Interviewer: The target is an HTH asnC-type domain-containing protein from Actinomycetota.

Target sequence: MSDRRLDPVDERILRLLVRNARATWREVGAVVGLSANAVVQRVRRLEQAGVVRGWTVVLDPALDGASATALVSLKVTTDADAAALEAAIAALPCVTEVLDLSGTVDYQVRVRFRDQRDLYDATNALRVLPGVVGIETRTVLREVLRR

Starting minibinder: SERKEALKEYYRFKIREYKKRVAEVIKIILEAQRNKGYSKESVARAIEAVLKIAKRAIGEKQEKIKALN

The predicted pose of the binder on its target:
């Protein structure tokens, strides 16, 4: 809770790591005016606090063959078992994101697909899940910005 | 090559992951039928749709492994 707040030194450390996650702790320390050990302690605290959620690599999506995205909006019955439905949606191999929404649509689901047949099969699988009563699918034509 | 073997193992891992996720989805669908009383027809359609995705996704990965031979 209170350990989620960033002091200016923590913010500087994070900005350096966002630009170069392979920077050594000594290199980071040299820029922010701390020893390597002090940087390590700060980063570990930020990880424990959930400010740093993890470390990853960005891979070429062609390894999986999927290059296109659809956004699928779902409306569900009011008596649906939300936890079970959410788990079923999330377990579908084509699903990469599930958002629980305010407003008139209950979920937005991001689906990765390869071709039109893939898209039809994915949306049909979502449409027929128990509890789903409405579906609207939009393909992403172009990603203008992704941060 | 080491790259080809790594890619084959990556695709084998994806196949195992798909099989596990499909089994989980089918289990959840069957539990929803028992708990909420959905029709046998709607449940069958849901299971068929999930299996169709799985068959195609697994087959694609198997072909990628074969192409790397």
């Amino acid at each position: 809770m209170s350990d989620r707040r960033l002091d200016p030194v923590d913010e500087r450390i994070l900005r350096l790591l966002v630009r170069n996650a392979r920077a050594t702790w000594r290199e980071v320390g040299a820029v922010v005016g701390l020893s390597a050990n002090a940087v390590v302690q700060r980063v570990r605290r930020l990880e424990q606090a959930g400010v740093v959620r993890g470390w990853t690599v960005v891979l070429d999506p062609a390894l999986d063959g999927a290059s296109a995205t659809a956004l699928v909006s779902l409306k569900v019955t009011t008596d649906a078992d939300a936890a079970a439905l959410e788990a079923a949606i999330a377990a579908l191999p084509c699903v990469t994101e599930v958002l629980d929404l305010s407003g008139t649509v209950d979920y937005q689901v991001r689906v990765r697909f390869r071709d039109q047949r893939d898209l039809y099969d994915a949306t049909n699988a979502l449409r027929v899940l128990p509890g789903v009563v409405g579906i609207e699918t939009r393909t992403v034509l172009r990603e203008v910005l992704r941060r | 090559s080491e790259r080809k073997e790594a890619l084959k193992e990556y695709y084998r891992f994806k196949i195992r992951e798909y099989k596990k996720r499909v089994a989980e989805v089918i289990k959840i669908i069957l539990e929803a039928q028992r708990n909420k009383g959905y029709s046998k027809e709607s449940v069958a359609r849901a299971i068929e749709a999930v299996l169709k995705i799985a068959k195609r996704a697994i087959g694609e990965k198997q072909e990628k492994i074969k192409a790397l031979n």

All structures and binding effects here are computed, not measured.

The first candidate changes binder Arg21 to Phe. In helix 1, the arginine hydrogen-bonds to the backbone of target Ala90, Ala91 and Leu92, and lies against Ala91 and Pro93. What happens?

Designer: The modelled interface deteriorates. No reliable bound arrangement emerges, but a likely reason is that a phenyl ring cannot replace those hydrogen bonds. The starting design remains the parent sequence.

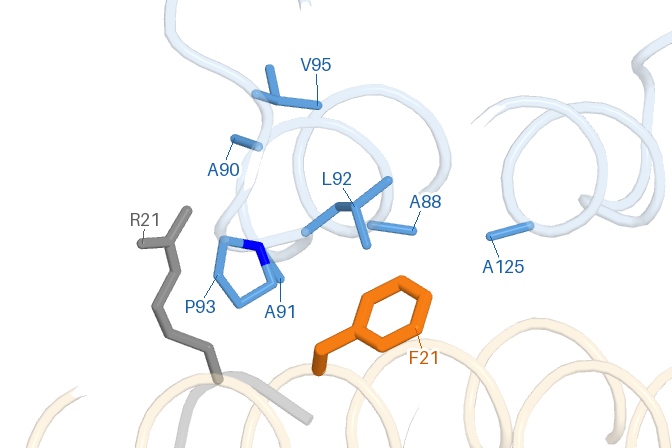
Binder Arg21 to Phe, with the old side chain gray, the new one orange, and target residues including Ala90, Ala91, Leu92 and Pro93 blue. The close-ups each come from a single predicted structure, whose polar contacts are dashed; the text follows the consensus of the predictions, so the two can differ.

Interviewer: What about binder Arg21 to Asp together with Arg56 to Lys? Arg56, in helix 2, forms salt bridges with target Asp115 and Asp118, close to the like-charged Arg114 and Arg117.

Designer: This candidate is less likely to bind, by the model, and is dropped. Its placement is uncertain. Aspartate cannot donate hydrogen bonds to backbone carbonyls, which may matter, though the pair does not separate the two edits.

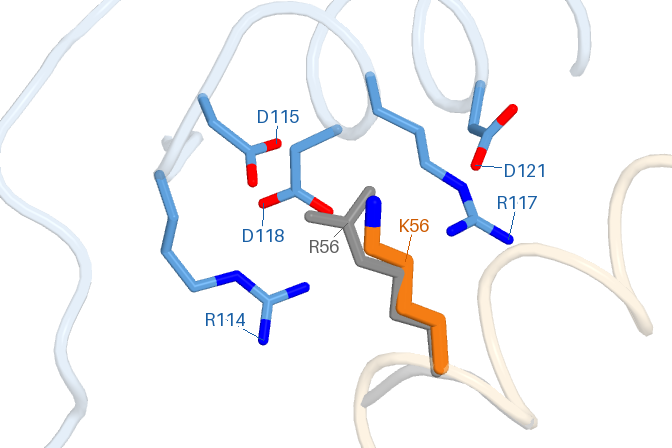
Binder Arg56 to Lys, laid onto the parent's pose, near target Arg114, Asp115, Arg117 and Asp118.

Interviewer: And binder Arg21 to Glu alone, facing that same target backbone at Ala90 to Leu92?

Designer: A predicted loss, again without a dependable placement. None of the three replacements offers a side-chain hydrogen-bond donor, which suggests why arginine suits this spot. It stays.

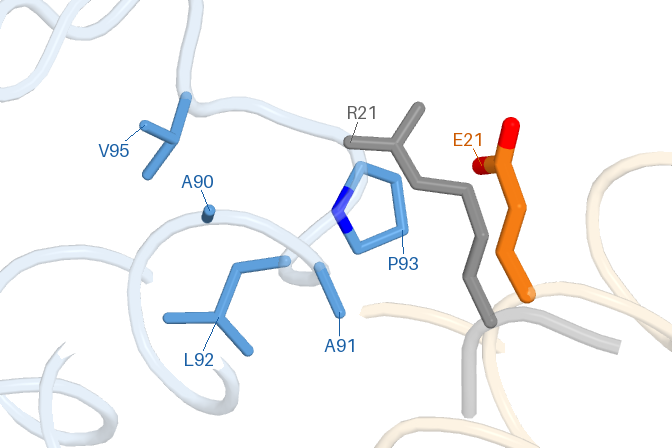
Binder Arg21 to Glu beside target Ala90, Ala91, Leu92 and Pro93.

Interviewer: Binder Ala46, in helix 2, rests against target Val128. What does Ala46 to Leu do?

Designer: The modelled interaction gets much weaker, so alanine is retained. There are no trustworthy new contacts to inspect, but leucine may be too bulky where the helix approaches the target.

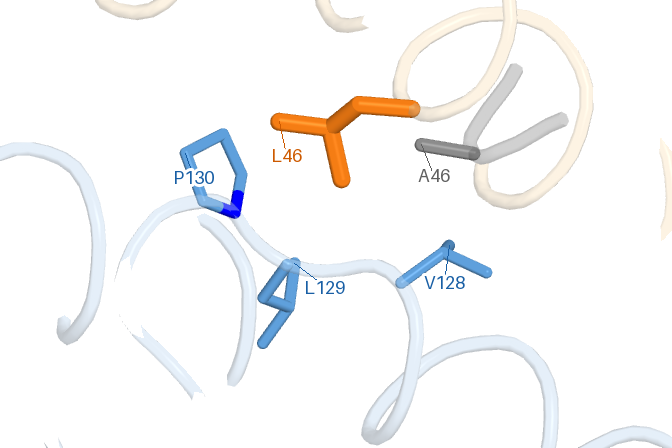
Binder Ala46 to Leu beside target Val128, Leu129 and Pro130.

Interviewer: One turn along, binder Ala49 touches target Ala125. How does Ala49 to Leu fare?

Designer: The predicted effect is negative, and the edit is left out. The binder's position is unresolved. Two facing alanines let helices sit close together, and a longer side chain could push them apart.

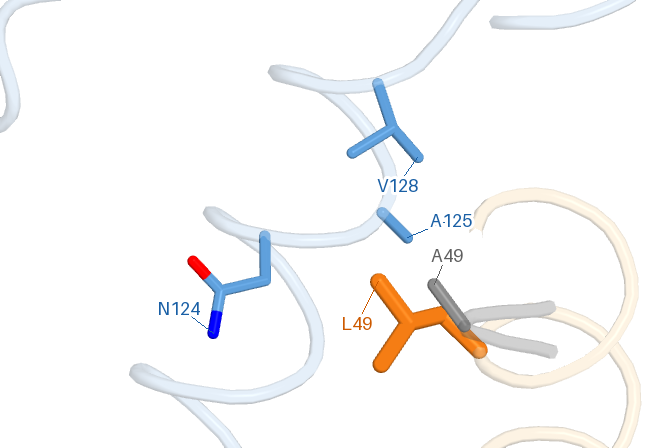
Binder Ala49 to Leu near target Asn124, Ala125 and Val128.

Interviewer: Binder Tyr11, in helix 1, leans on target Leu63 and hydrogen-bonds to its backbone. What comes of Tyr11 to Arg?

Designer: Binding is less likely, by the model, and tyrosine stays. No convincing complex is predicted. Arginine can also donate hydrogen bonds, so perhaps it is the rigid aromatic ring that is missed.

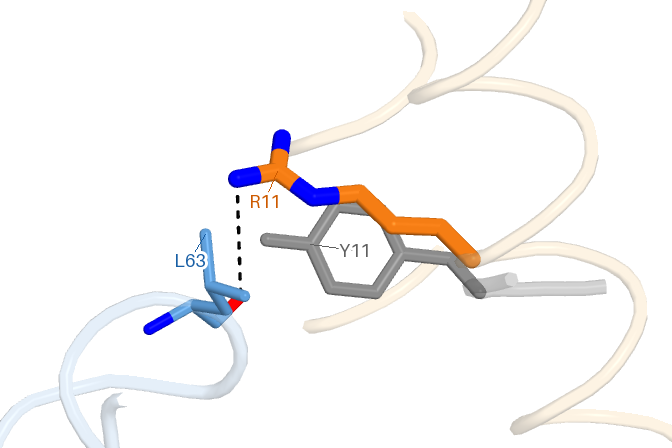
Binder Tyr11 to Arg beside target Leu63.

Interviewer: Binder Ile29, also in helix 1, contacts target Leu129 and Pro130. What about Ile29 to Leu?

Designer: The modelled interface improves, and this becomes the parent sequence. Leu29 keeps only the Pro130 contact, while binder Ala46 reaches target Leu129. Binder Tyr38 moves its hydrogen bond from the backbone of target Gly131 to that of Asp81, and binder Ala32 leaves target Pro130. Leucine branches farther from the main chain than isoleucine, which may let its neighbours settle better against these target loops.

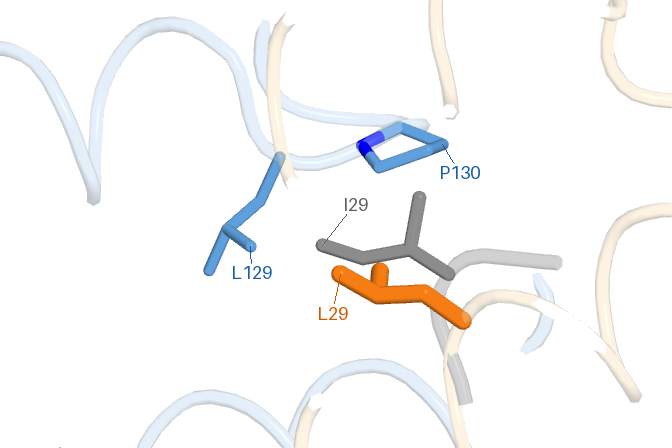
Binder Ile29 to Leu beside target Leu129 and Pro130.

Interviewer: Binder Ala54, in helix 2, has no consistent contact with the target. What follows from Ala54 to Asn?

Designer: A predicted gain, which is carried forward. Asn54 hydrogen-bonds to the backbone of target Ala91 and touches Pro93, so its amide plausibly supplies an anchor that alanine cannot. Elsewhere, binder Val25, Ala32 and Arg45 pick up target Ala87, Asp81 and Val128, respectively, while binder Tyr11, Ala46 and Val50 lose their packing against target Leu63, Val128 and Leu92.

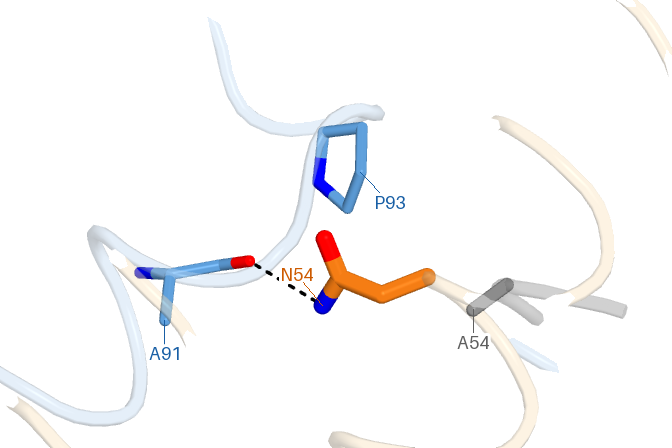
Binder Ala54 to Asn beside target Ala91 and Pro93.

Interviewer: The next candidate pairs binder Ala32 to Val with Tyr38 to Trp. Ala32, in helix 1, touches target Asp81. Tyr38, in the binder's loop, hydrogen-bonds to that residue's backbone and lies against it and target Pro130. The result?

Designer: A large predicted loss, so neither is kept. Val32 still meets target Asp81, but Trp38 rests on target Ala80 and Pro130 without the hydrogen bond. Binder Lys36 also loses its bond to the backbone of target Asp79. Extra bulk from either edit may disturb this polar network.

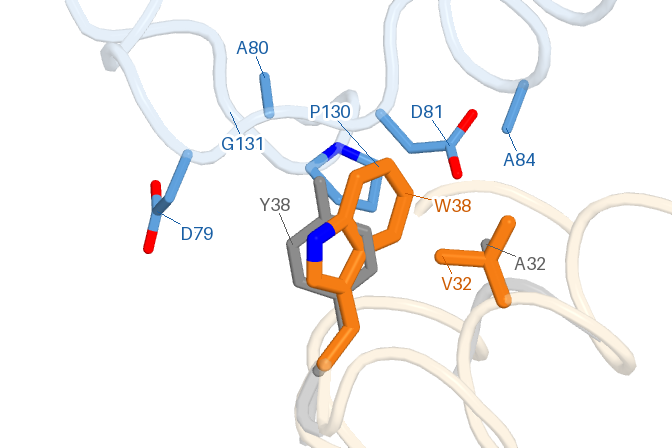
Binder Ala32 to Val and Tyr38 to Trp near target Asp79, Ala80, Asp81 and Pro130.

Interviewer: What about binder Arg56 to Lys alone? The arginine now lies against target Asp121 in a salt bridge, near Arg114 and Arg117.

Designer: The predicted effect is neutral, and the parent sequence stands. Lys56 pairs with target Asp118 instead, still near Arg114, and binder Ile53 gains a contact with target Ala125. One salt bridge appears to substitute for another. This also points toward Asp21 as the trouble in the earlier pair, although the parent differs.

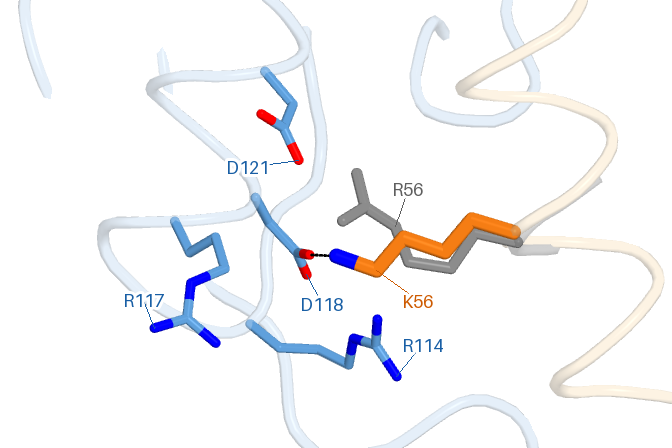
Binder Arg56 to Lys among target Arg114, Arg117, Asp118 and Asp121.

Interviewer: Binder Ala57, in helix 2, sits against target Pro93. How does Ala57 to Gly turn out?

Designer: The modelled interface deteriorates sharply, so alanine stays. Gly57 makes no lasting contact, though binder Tyr10 picks up target Leu63. Removing the methyl group probably leaves a gap beside the proline, and glycine's flexibility may also loosen the helix.

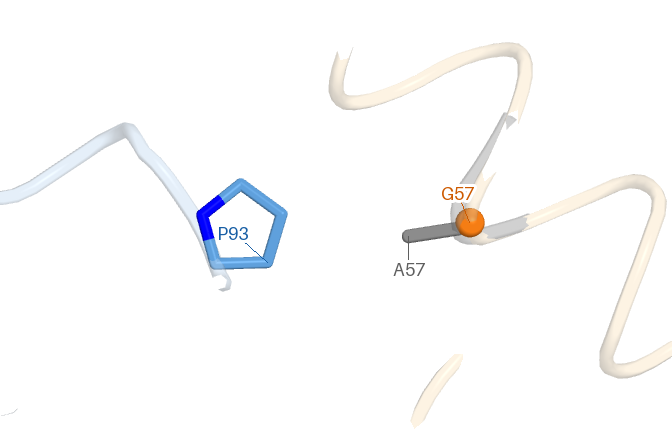
Binder Ala57 to Gly beside target Pro93.

Interviewer: In binder helix 1, Val25 touches target Ala87, Ala88 and Ala91, while Ile28 touches target Ala84 and Ala87. What do Val25 to Ala and Ile28 to Ala do together?

Designer: The modelled interaction gets stronger, and both enter the parent sequence. Ala25 retains only target Ala88, and Ala28 only target Ala84, while binder Lys52 loses its salt bridge to target Asp121. These contacts don't explain the gain. Alanine favors helices and may fit this flat, alanine-rich surface more easily, but neither edit can be credited alone.

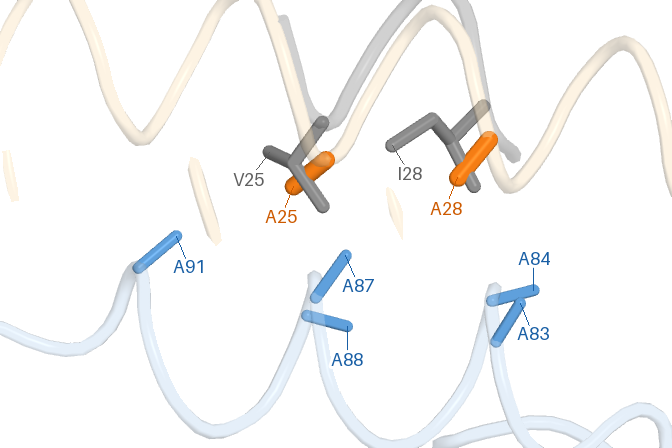
Binder Val25 to Ala and Ile28 to Ala near target Ala84, Ala87, Ala88 and Ala91.

Interviewer: Binder Asn54 hydrogen-bonds to the backbone of target Ala91 and touches Pro93. What happens with Asn54 to Met?

Designer: The predicted effect is negative, and asparagine remains. Met54 touches the proline but loses the hydrogen bond. Binder Arg21 regains a bond to the backbone of target Ala90, and binder Val50 and Lys52 recover their contacts with target Leu92 and Asp121, apparently without compensating. Since asparagine outranks both alanine and methionine, its hydrogen bond is the likely advantage.

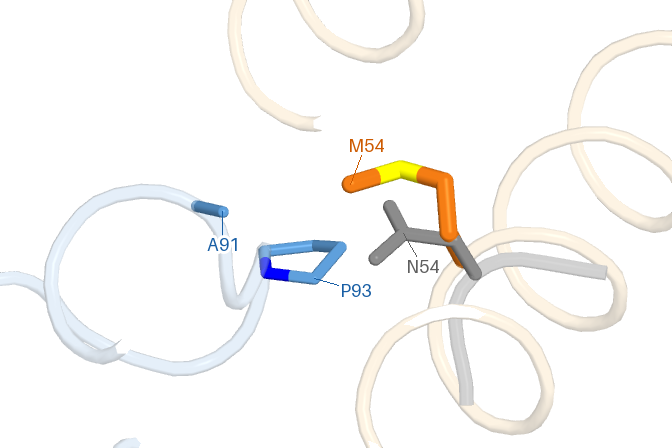
Binder Asn54 to Met beside target Ala91 and Pro93.

Interviewer: How about binder Ile53 to Val with Arg56 to Ile? In helix 2, Ile53 contacts target Pro93 and Asp121. Arg56 forms salt bridges with target Asp118 and Asp121, touching Arg117 and lying near Arg114.

Designer: The candidate is about as likely to bind, by the model, and is not adopted. Val53 keeps both contacts, Ile56 only grazes target Asp121, and binder Lys52 forms a salt bridge with that aspartate. This bridge, along with less repulsion from the target's arginines, may offset what is lost.

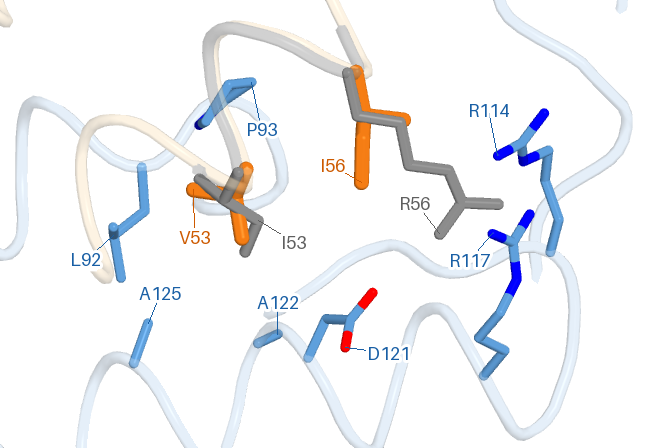
Binder Ile53 to Val and Arg56 to Ile near target Pro93, Arg114, Arg117 and Asp121.

Interviewer: Binder Glu24, in helix 1, just brushes target Ala87. What does Glu24 to His do?

Designer: The modelled interaction is essentially unchanged, so glutamate stays. His24 makes fuller contact with that alanine, but the extra packing seems to add little.

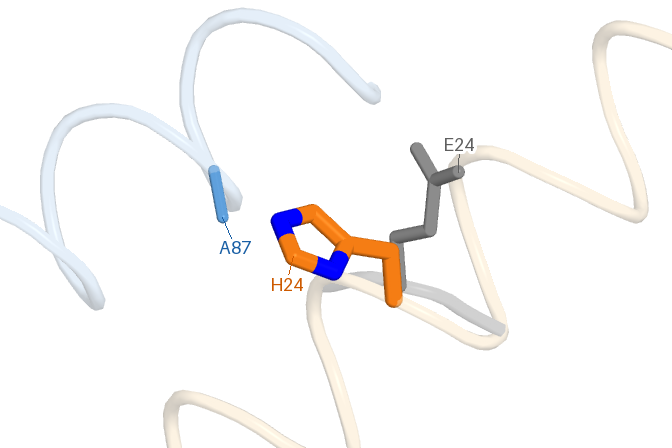
Binder Glu24 to His beside target Ala87.

Interviewer: And binder Ser42 to Ala with Glu48 to Ala, both in helix 2? The serine scarcely reaches target Val128 and Pro130, and the glutamate has no regular partner on the target.

Designer: There is no clear predicted gain or loss, and the parent sequence is kept. Ala42 skims the same residues and Ala48 remains unengaged, so both positions probably contribute little to the interface.

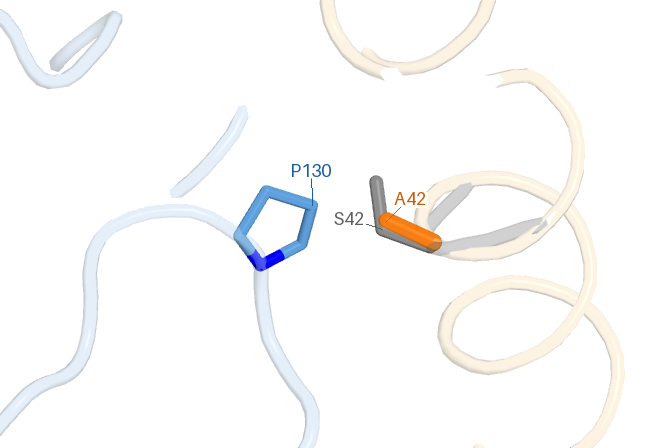
Binder Ser42 to Ala near target Pro130.

Interviewer: Which candidate ranks highest overall?

Designer: The one carrying Ile29 to Leu, Ala54 to Asn, Val25 to Ala and Ile28 to Ala. By the model it is far more likely to bind than the starting design, and its interface is confidently predicted.

Final sequence: SERKEALKEYYRFKIREYKKRVAEAIKALLEAQRNKGYSKESVARAIEAVLKINKRAIGEKQEKIKALN

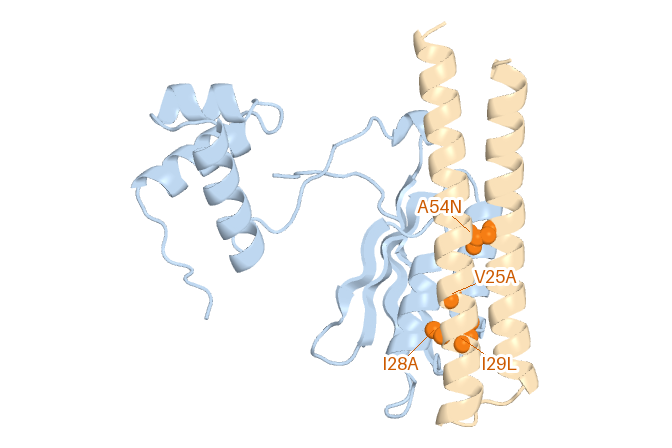
The whole final complex, with the target pale blue, the binder pale orange, and side chains that differ from the start as orange spheres.

Interviewer: What does this target want from a binder?

Designer: The predictions favor hydrogen-bond donors for its exposed backbone, surrounded by close packing. Around target Ala91 and Pro93, that means binder Arg21 and Asn54, with the methyl group of Ala57. Arg21 only packs against target Ala91 in the final model, so its hydrogen bonding is less certain. Binder Lys36 and Tyr38 bond to the target backbone at Asp79 and Asp81, and binder Tyr11 does so at target Leu63.

Against the target's helices, small side chains are favored: alanine at binder positions 46 and 49, and at 25 and 28 as a pair. Binder Leu29 suits target Pro130. Binder positions 24, 42, 48, 53 and 56 tolerate the edits tried.

The predictions argue against leucine at binder position 46 or 49, glycine at 57, arginine at 11, enlarging 32 and 38 together, and side chains that cannot donate a hydrogen bond at 21 or 54.